# Point mutations in a nanobody against a transcriptional regulator

A glutamate on a helix of the target, a transcriptional regulator, stood out in the modelled site, ringed by hydrogen bonds from the nanobody's CDR2 loop. Beside it lay a largely hydrophobic strand. All structures and binding effects described here were predicted by computation, and none was measured.

Target sequence: MSDVVKVVIGDRLGKGQAVARGVEAAGGVAILIPGMAADLRVGDVMHSEQADLGIAFCGSGGAGALMAANKYGYKVEHHLRSVEAGVTALRNGARVLGFGFLDTEELGRRLVEEYRRLKAEGKT

Starting nanobody: QVQLVESGGGLVQAGGSLRLSCAASGLTFSTYFMGWFRQAPGKEREFVAAITLSGTTEYADSVKGRFTISRDNSKNTQYLQMNSLKPEDTAVYYCAATRYYSLSDESSYAYWGQGTQVTVSS

A model of the two together, with the target as the first chain:
Amino acid sequence: MSDVVKVVIGDRLGKGQAVARGVEAAGGVAILIPGMAADLRVGDVMHSEQADLGIAFCGSGGAGALMAANKYGYKVEHHLRSVEAGVTALRNGARVLGFGFLDTEELGRRLVEEYRRLKAEGKT
Amino acid sequence: QVQLVESGGGLVQAGGSLRLSCAASGLTFSTYFMGWFRQAPGKEREFVAAITLSGTTEYADSVKGRFTISRDNSKNTQYLQMNSLKPEDTAVYYCAATRYYSLSDESSYAYWGQGTQVTVSS
Repeated sequence: MSDVVKVVIGDRLGKGQAVARGVEAAGGVAILIPGMAADLRVGDVMHSEQADLGIAFCGSGGAGALMAANKYGYKVEHHLRSVEAGVTALRNGARVLGFGFLDTEELGRRLVEEYRRLKAEGKT
Repeated sequence: QVQLVESGGGLVQAGGSLRLSCAASGLTFSTYFMGWFRQAPGKEREFVAAITLSGTTEYADSVKGRFTISRDNSKNTQYLQMNSLKPEDTAVYYCAATRYYSLSDESSYAYWGQGTQVTVSS
């Protein structure tokens, strides 16, 4: 029921499909936001759907657009360049993550796995 | 194979009510947003209502206050309660499913039912 990790993905310019498959492969739920303003909406959709994580890809206004999620208390980290950087950001408390050109199944899987581990440790 | 099957359509007098059902199979129902669209003869298909994973709803302005969408994940079924029906509600009603948070945009819906006819006589 509520133990399933829900991940909101800003799918501006069609990026996010591989990450979504990775999220699902790890047993999570992917919620996609299409359109040019996708990054601005990540926090709003996370809040309304009670999602655990938000992911977006570069070229969509970067830090500025994703920082709108701060109004709900979500810590945003952007300009992430590797799966390892994303995992580190989660461990540091970030829940909205902005990546470059890393729309990959591995990213989606690893982030869900790390979030689940953090939750089991009581760190979410 | 994903299948969405509508039922509950029919003929009703203006002012009356109908409840449409959409039974889903071949997908994990609880992970999809669900919607209803309709198409009247000679018109473009239009958005009617949608419901998200959390139960948040959206309605077209023309049906707001008269129609209510709901879902029962244990039965893999969504419903559209249509009250105070008007002749202009006459259309084929379609059930649809999406993962995109773009609920009124029919192009975002991946799966569609075959439709059920609703006819409202004056």

Residues were numbered sequentially along each chain, without an antibody scheme. The glutamate, Glu49, was engaged by nanobody Thr52, Leu53 and Ser54. In CDR1, Thr31 and Phe33 rested on Val29 and Ile31 of the target strand, respectively. In CDR3, Arg99 and Tyr101 paired with the backbone of target Leu32, while Tyr100 and Ser102 lay against target Pro34.

## R99K

R99K was strongly favored by the calculation over the starting design. Both arginine and lysine formed a salt bridge with target Glu24 and a backbone hydrogen bond with Leu32, but only arginine also packed against Glu24. Lysine may have fitted the space more easily, although the contacts did not explain so large a gain. This variant became the template, the design on which further mutations were made.

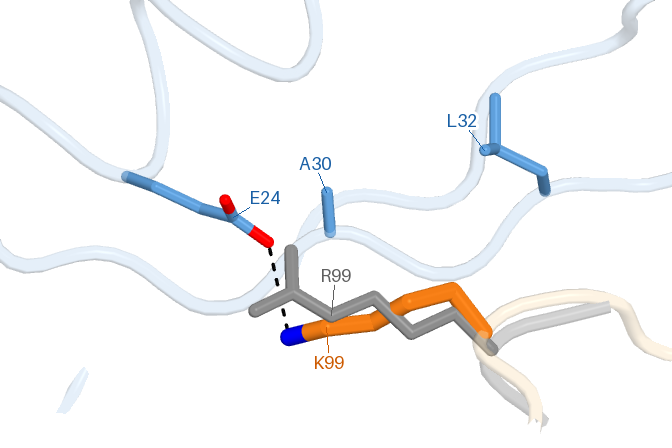
R99K is shown with the old side chain in gray, the new one in orange, and target Glu24, Ala30 and Leu32 in blue. Only one of the repeated predictions is pictured each time, with dashes for its possible hydrogen bonds; some don't hold up in repeat predictions, and the text doesn't count them.

## Y100R

Y100R was predicted to weaken binding greatly and was discarded. Tyrosine had hydrogen-bonded to target Asp11 and Gln17 while lying against Asp11, Leu32 and Pro34. Arginine formed a salt bridge with Asp11 and still touched Leu32, but lost Gln17 and Pro34, and nanobody Tyr101 lost its hydrogen bond to target Ser48. The new charge pair apparently could not replace a ring that served both polar and nonpolar neighbors.

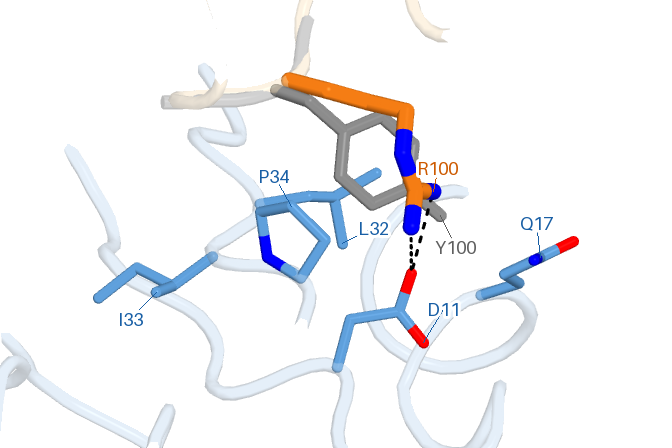
Y100R is shown with target Asp11, Gln17, Leu32 and Pro34.

## S102A

The calculation was essentially indifferent to S102A, and the template kept serine. Either side chain at this CDR3 position sat against target Pro34, suggesting that the hydroxyl contributed little.

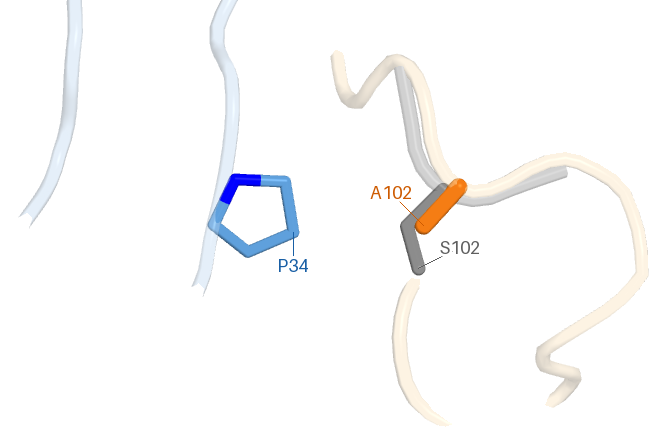
S102A is shown beside target Pro34.

## S54R

In CDR2, S54R was disfavored by the calculation and was not retained. The serine hydroxyl had bonded to target Glu49 and the backbone of Ser48. Arginine kept the main-chain bond to Glu49 and lay along Glu49 and Gln50, but formed no salt bridge. A short hydrogen-bond donor seemed to suit this spot better than a long cation, despite the nearby acid.

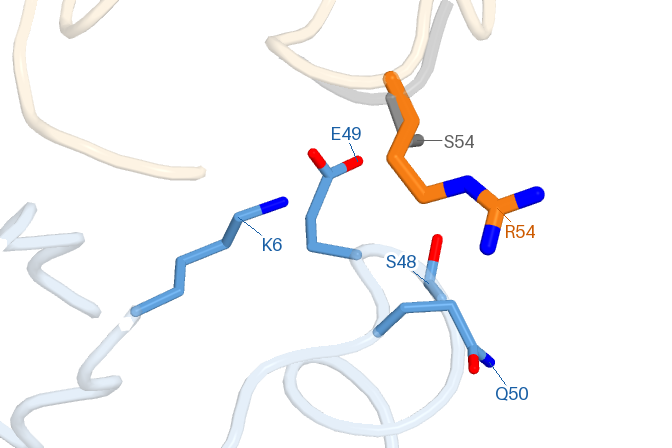
S54R is shown with target Lys6, Ser48, Glu49 and Gln50.

## F33M

F33M was predicted to strengthen binding and joined R99K in the template. Phenylalanine had rested on target Ile31, whereas methionine only grazed it. Meanwhile, nanobody Tyr101 gained a hydrogen bond to target Glu49. The benefit may therefore have been indirect, with a flexible CDR1 side chain allowing CDR3 to settle against the helix.

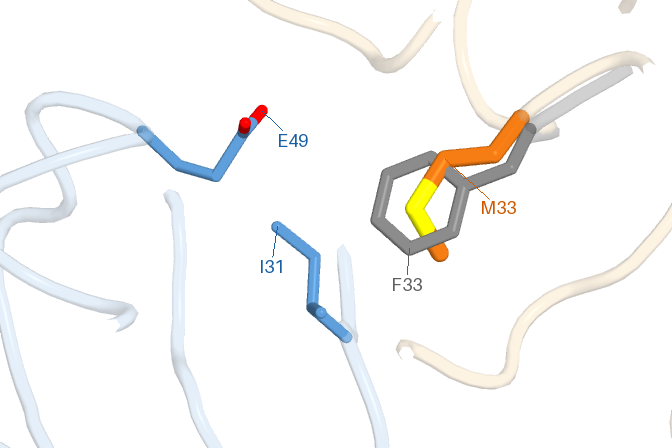
F33M is shown with target Ile31 and Glu49.

## Y100I

The calculation disfavored Y100I, so tyrosine stayed. Isoleucine preserved the nonpolar contacts with target Leu32 and Pro34 but could not hydrogen-bond to Asp11 or Gln17. New packing of nanobody Lys99 on target Glu24, and of nanobody Tyr101 on target Ile33, did not compensate. Together with the arginine variant, this suggested that position 100 needed both packing and polar bonding.

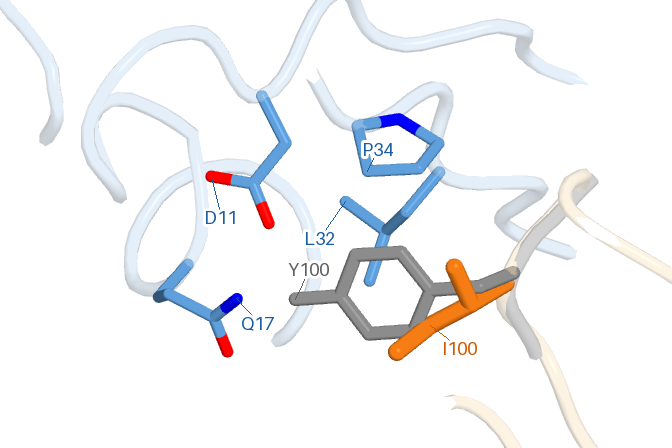
Y100I is shown among target Asp11, Gln17, Leu32 and Pro34.

## T52S

T52S left predicted binding about the same and was not adopted. Serine maintained the hydrogen bond from CDR2 to target Glu49 but lost threonine's packing against that residue. The methyl group thus appeared dispensable when the hydroxyl remained.

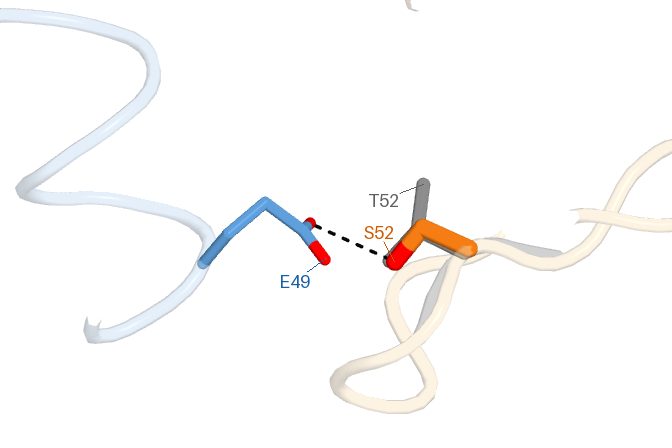
T52S is shown beside target Glu49.

## K99R

The reversion K99R, now in the presence of Met33, was predicted to weaken binding, and lysine was kept. Both residues made the salt bridge to target Glu24 and the backbone bond to Leu32. The result agreed with the earlier preference for lysine, but the contacts again offered no explanation.

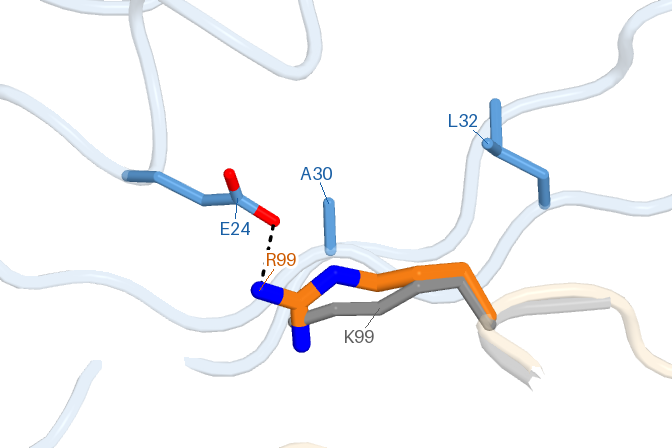
K99R is shown with target Glu24, Ala30 and Leu32.

## L53Y

L53Y was heavily disfavored by the calculation and was set aside. Leucine had lain against target Ile31, with its backbone bonded to Glu49. Tyrosine reached Val29 as well as Ile31, but that backbone bond disappeared, as did the bond from nanobody Ser54 to target Ser48. Nanobody Thr56 gained a hydrogen bond to target Glu49. The bulky ring had probably shifted CDR2 out of its close fit with the helix.

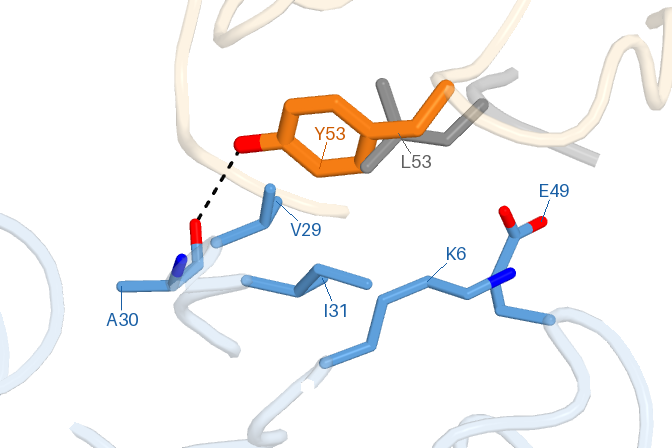
L53Y is shown with target Lys6, Val29, Ile31 and Glu49.

## K99N

Weaker binding was predicted for K99N, leaving the template unchanged. The short, neutral asparagine retained the backbone bond to target Leu32 but gave up the salt bridge to Glu24. That loss likely outweighed a new contact between nanobody Leu53 and target Lys6.

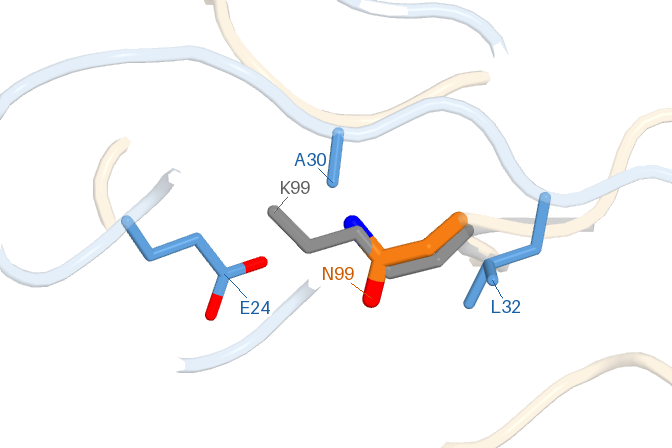
K99N is shown near target Glu24, Ala30 and Leu32.

## Y101L

Y101L was predicted to weaken binding sharply and was dropped. Tyrosine had spanned the target's strand and helix, contacting Ile31, Val45 and Glu49 and hydrogen-bonding to Ser48 and Glu49, while its backbone bonded to Leu32 and Arg41. Leucine kept only the Val45 contact and the Leu32 bond. A hydrophobic side chain without the ring's reach and flat shape seemed insufficient.

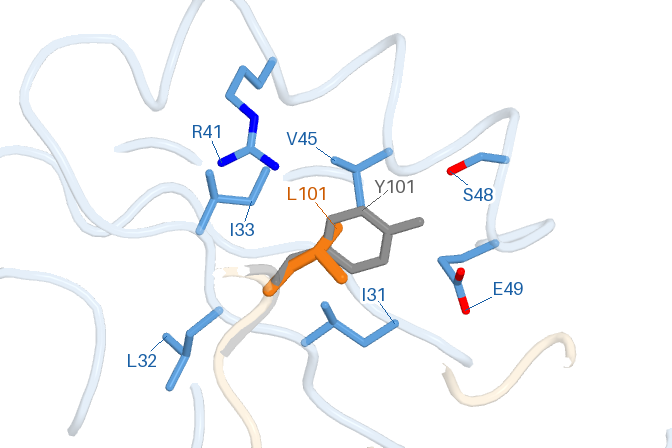
Y101L is shown with target Ile31, Leu32, Arg41, Val45, Ser48 and Glu49.

## Y101F

Y101F made no appreciable difference in the calculation, and the template retained tyrosine. Phenylalanine lost the hydroxyl's bonds to target Ser48 and Glu49 but preserved the packing on Ile31, Val45 and Glu49, along with the backbone bonds. Set against the leucine variant, this pointed to the aromatic ring as the main contributor. It also cast doubt on the added Glu49 hydrogen bond as the reason F33M had been favored.

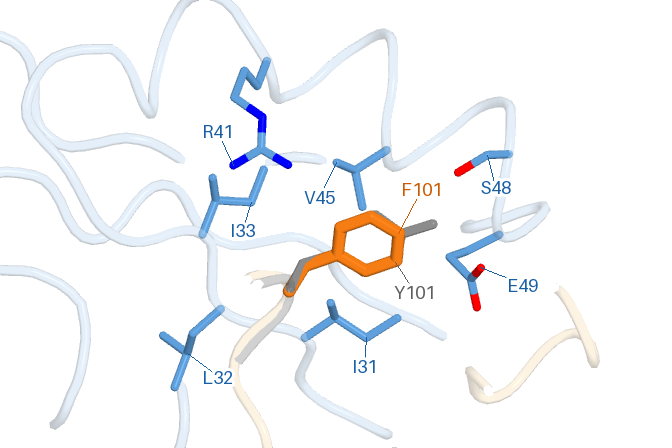
Y101F is shown among target Ile31, Val45, Ser48 and Glu49.

## K99Y

The calculation strongly disfavored K99Y, which was not carried forward. Tyrosine kept the backbone bond to target Leu32 and added packing there, but the Glu24 salt bridge was lost, and nanobody Tyr100 no longer packed against target Asp11. The ring may have compounded the loss of charge by disturbing its neighbor.

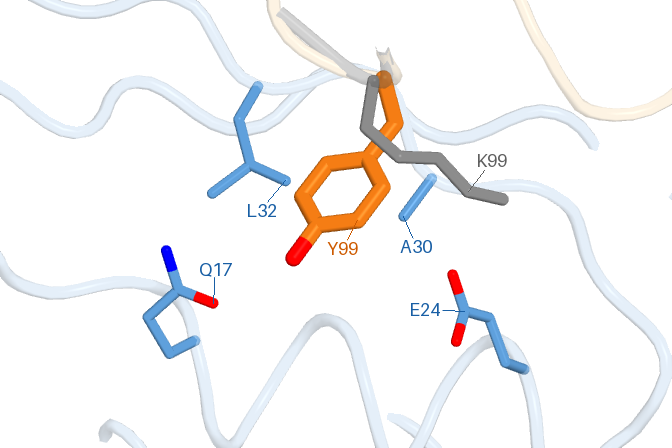
K99Y is shown with target Gln17, Glu24, Ala30 and Leu32.

## T28I

Predicted binding was essentially unchanged by T28I, and threonine remained. Neither residue at this CDR1 position made a lasting contact with the target, so the added hydrophobic surface presumably had nothing to engage.

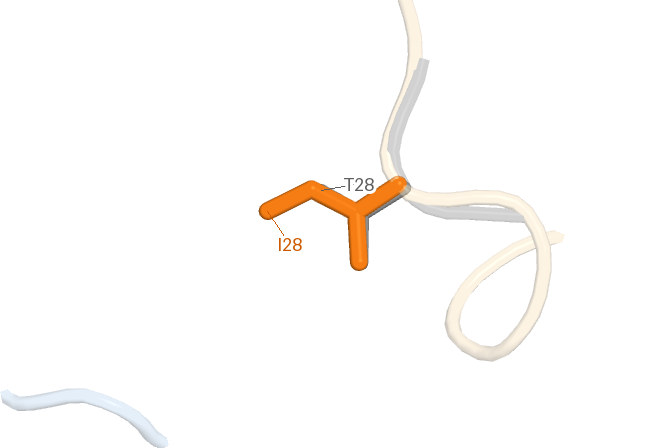
T28I is shown with no target residue near enough to be drawn.

## Y101Q

Y101Q was predicted to weaken binding substantially and was rejected. Glutamine preserved the backbone bonds to target Leu32 and Arg41 and still touched Val45. It lost the packing on Ile31 and Glu49 and the side-chain bonds to Ser48 and Glu49. Because phenylalanine had done without those bonds, the missing ring packing was the likelier cause.

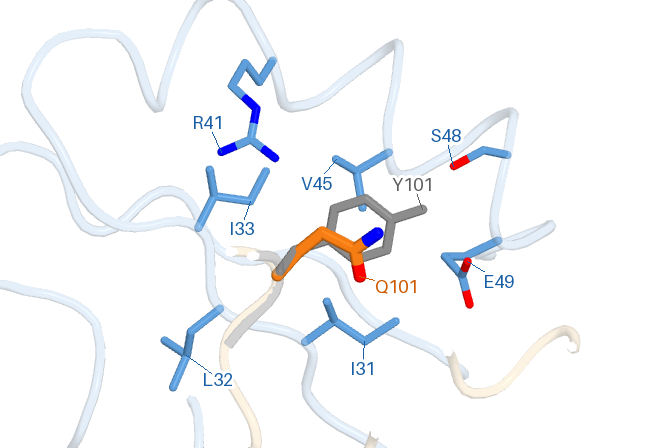
Y101Q is shown with target Ile31, Leu32, Arg41, Val45, Ser48 and Glu49.

## R99K/F33M and the preferences of the site

The best design overall was R99K/F33M. The calculation strongly favored it over the starting nanobody, and its interface was predicted with confidence.

Final nanobody: QVQLVESGGGLVQAGGSLRLSCAASGLTFSTYMMGWFRQAPGKEREFVAAITLSGTTEYADSVKGRFTISRDNSKNTQYLQMNSLKPEDTAVYYCAATKYYSLSDESSYAYWGQGTQVTVSS

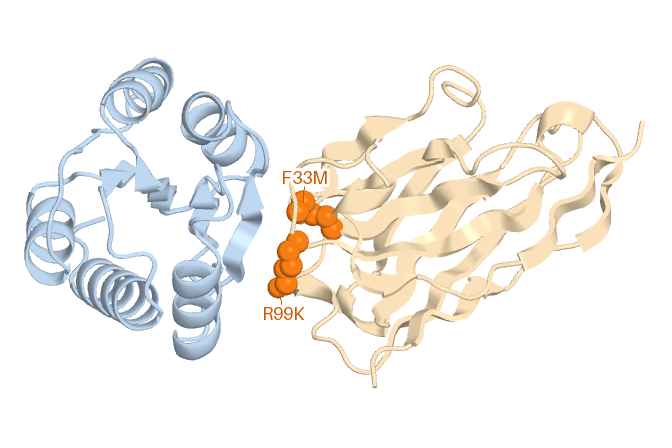
The whole final complex is shown with the target in pale blue, the nanobody in pale orange, and the R99K/F33M side chains as orange spheres.

The predictions favored an interface carried by CDR3, paired with the backbone of target Leu32, and by CDR2, fitted around target Glu49. In CDR3, they favored lysine at position 99 opposite target Glu24, tyrosine at 100 for combined packing and hydrogen bonding, and tyrosine or phenylalanine at 101 to span target Ile31 and Val45. In CDR2, leucine was preferred at 53 and serine at 54, with either threonine or serine at 52. Methionine was preferred to phenylalanine at 33, while the mutations tried at 28 and 102 mattered little. The predictions argued against removing the ring at 100 or 101, replacing Lys99 even with arginine, and crowding CDR2 with larger side chains at 53 or 54.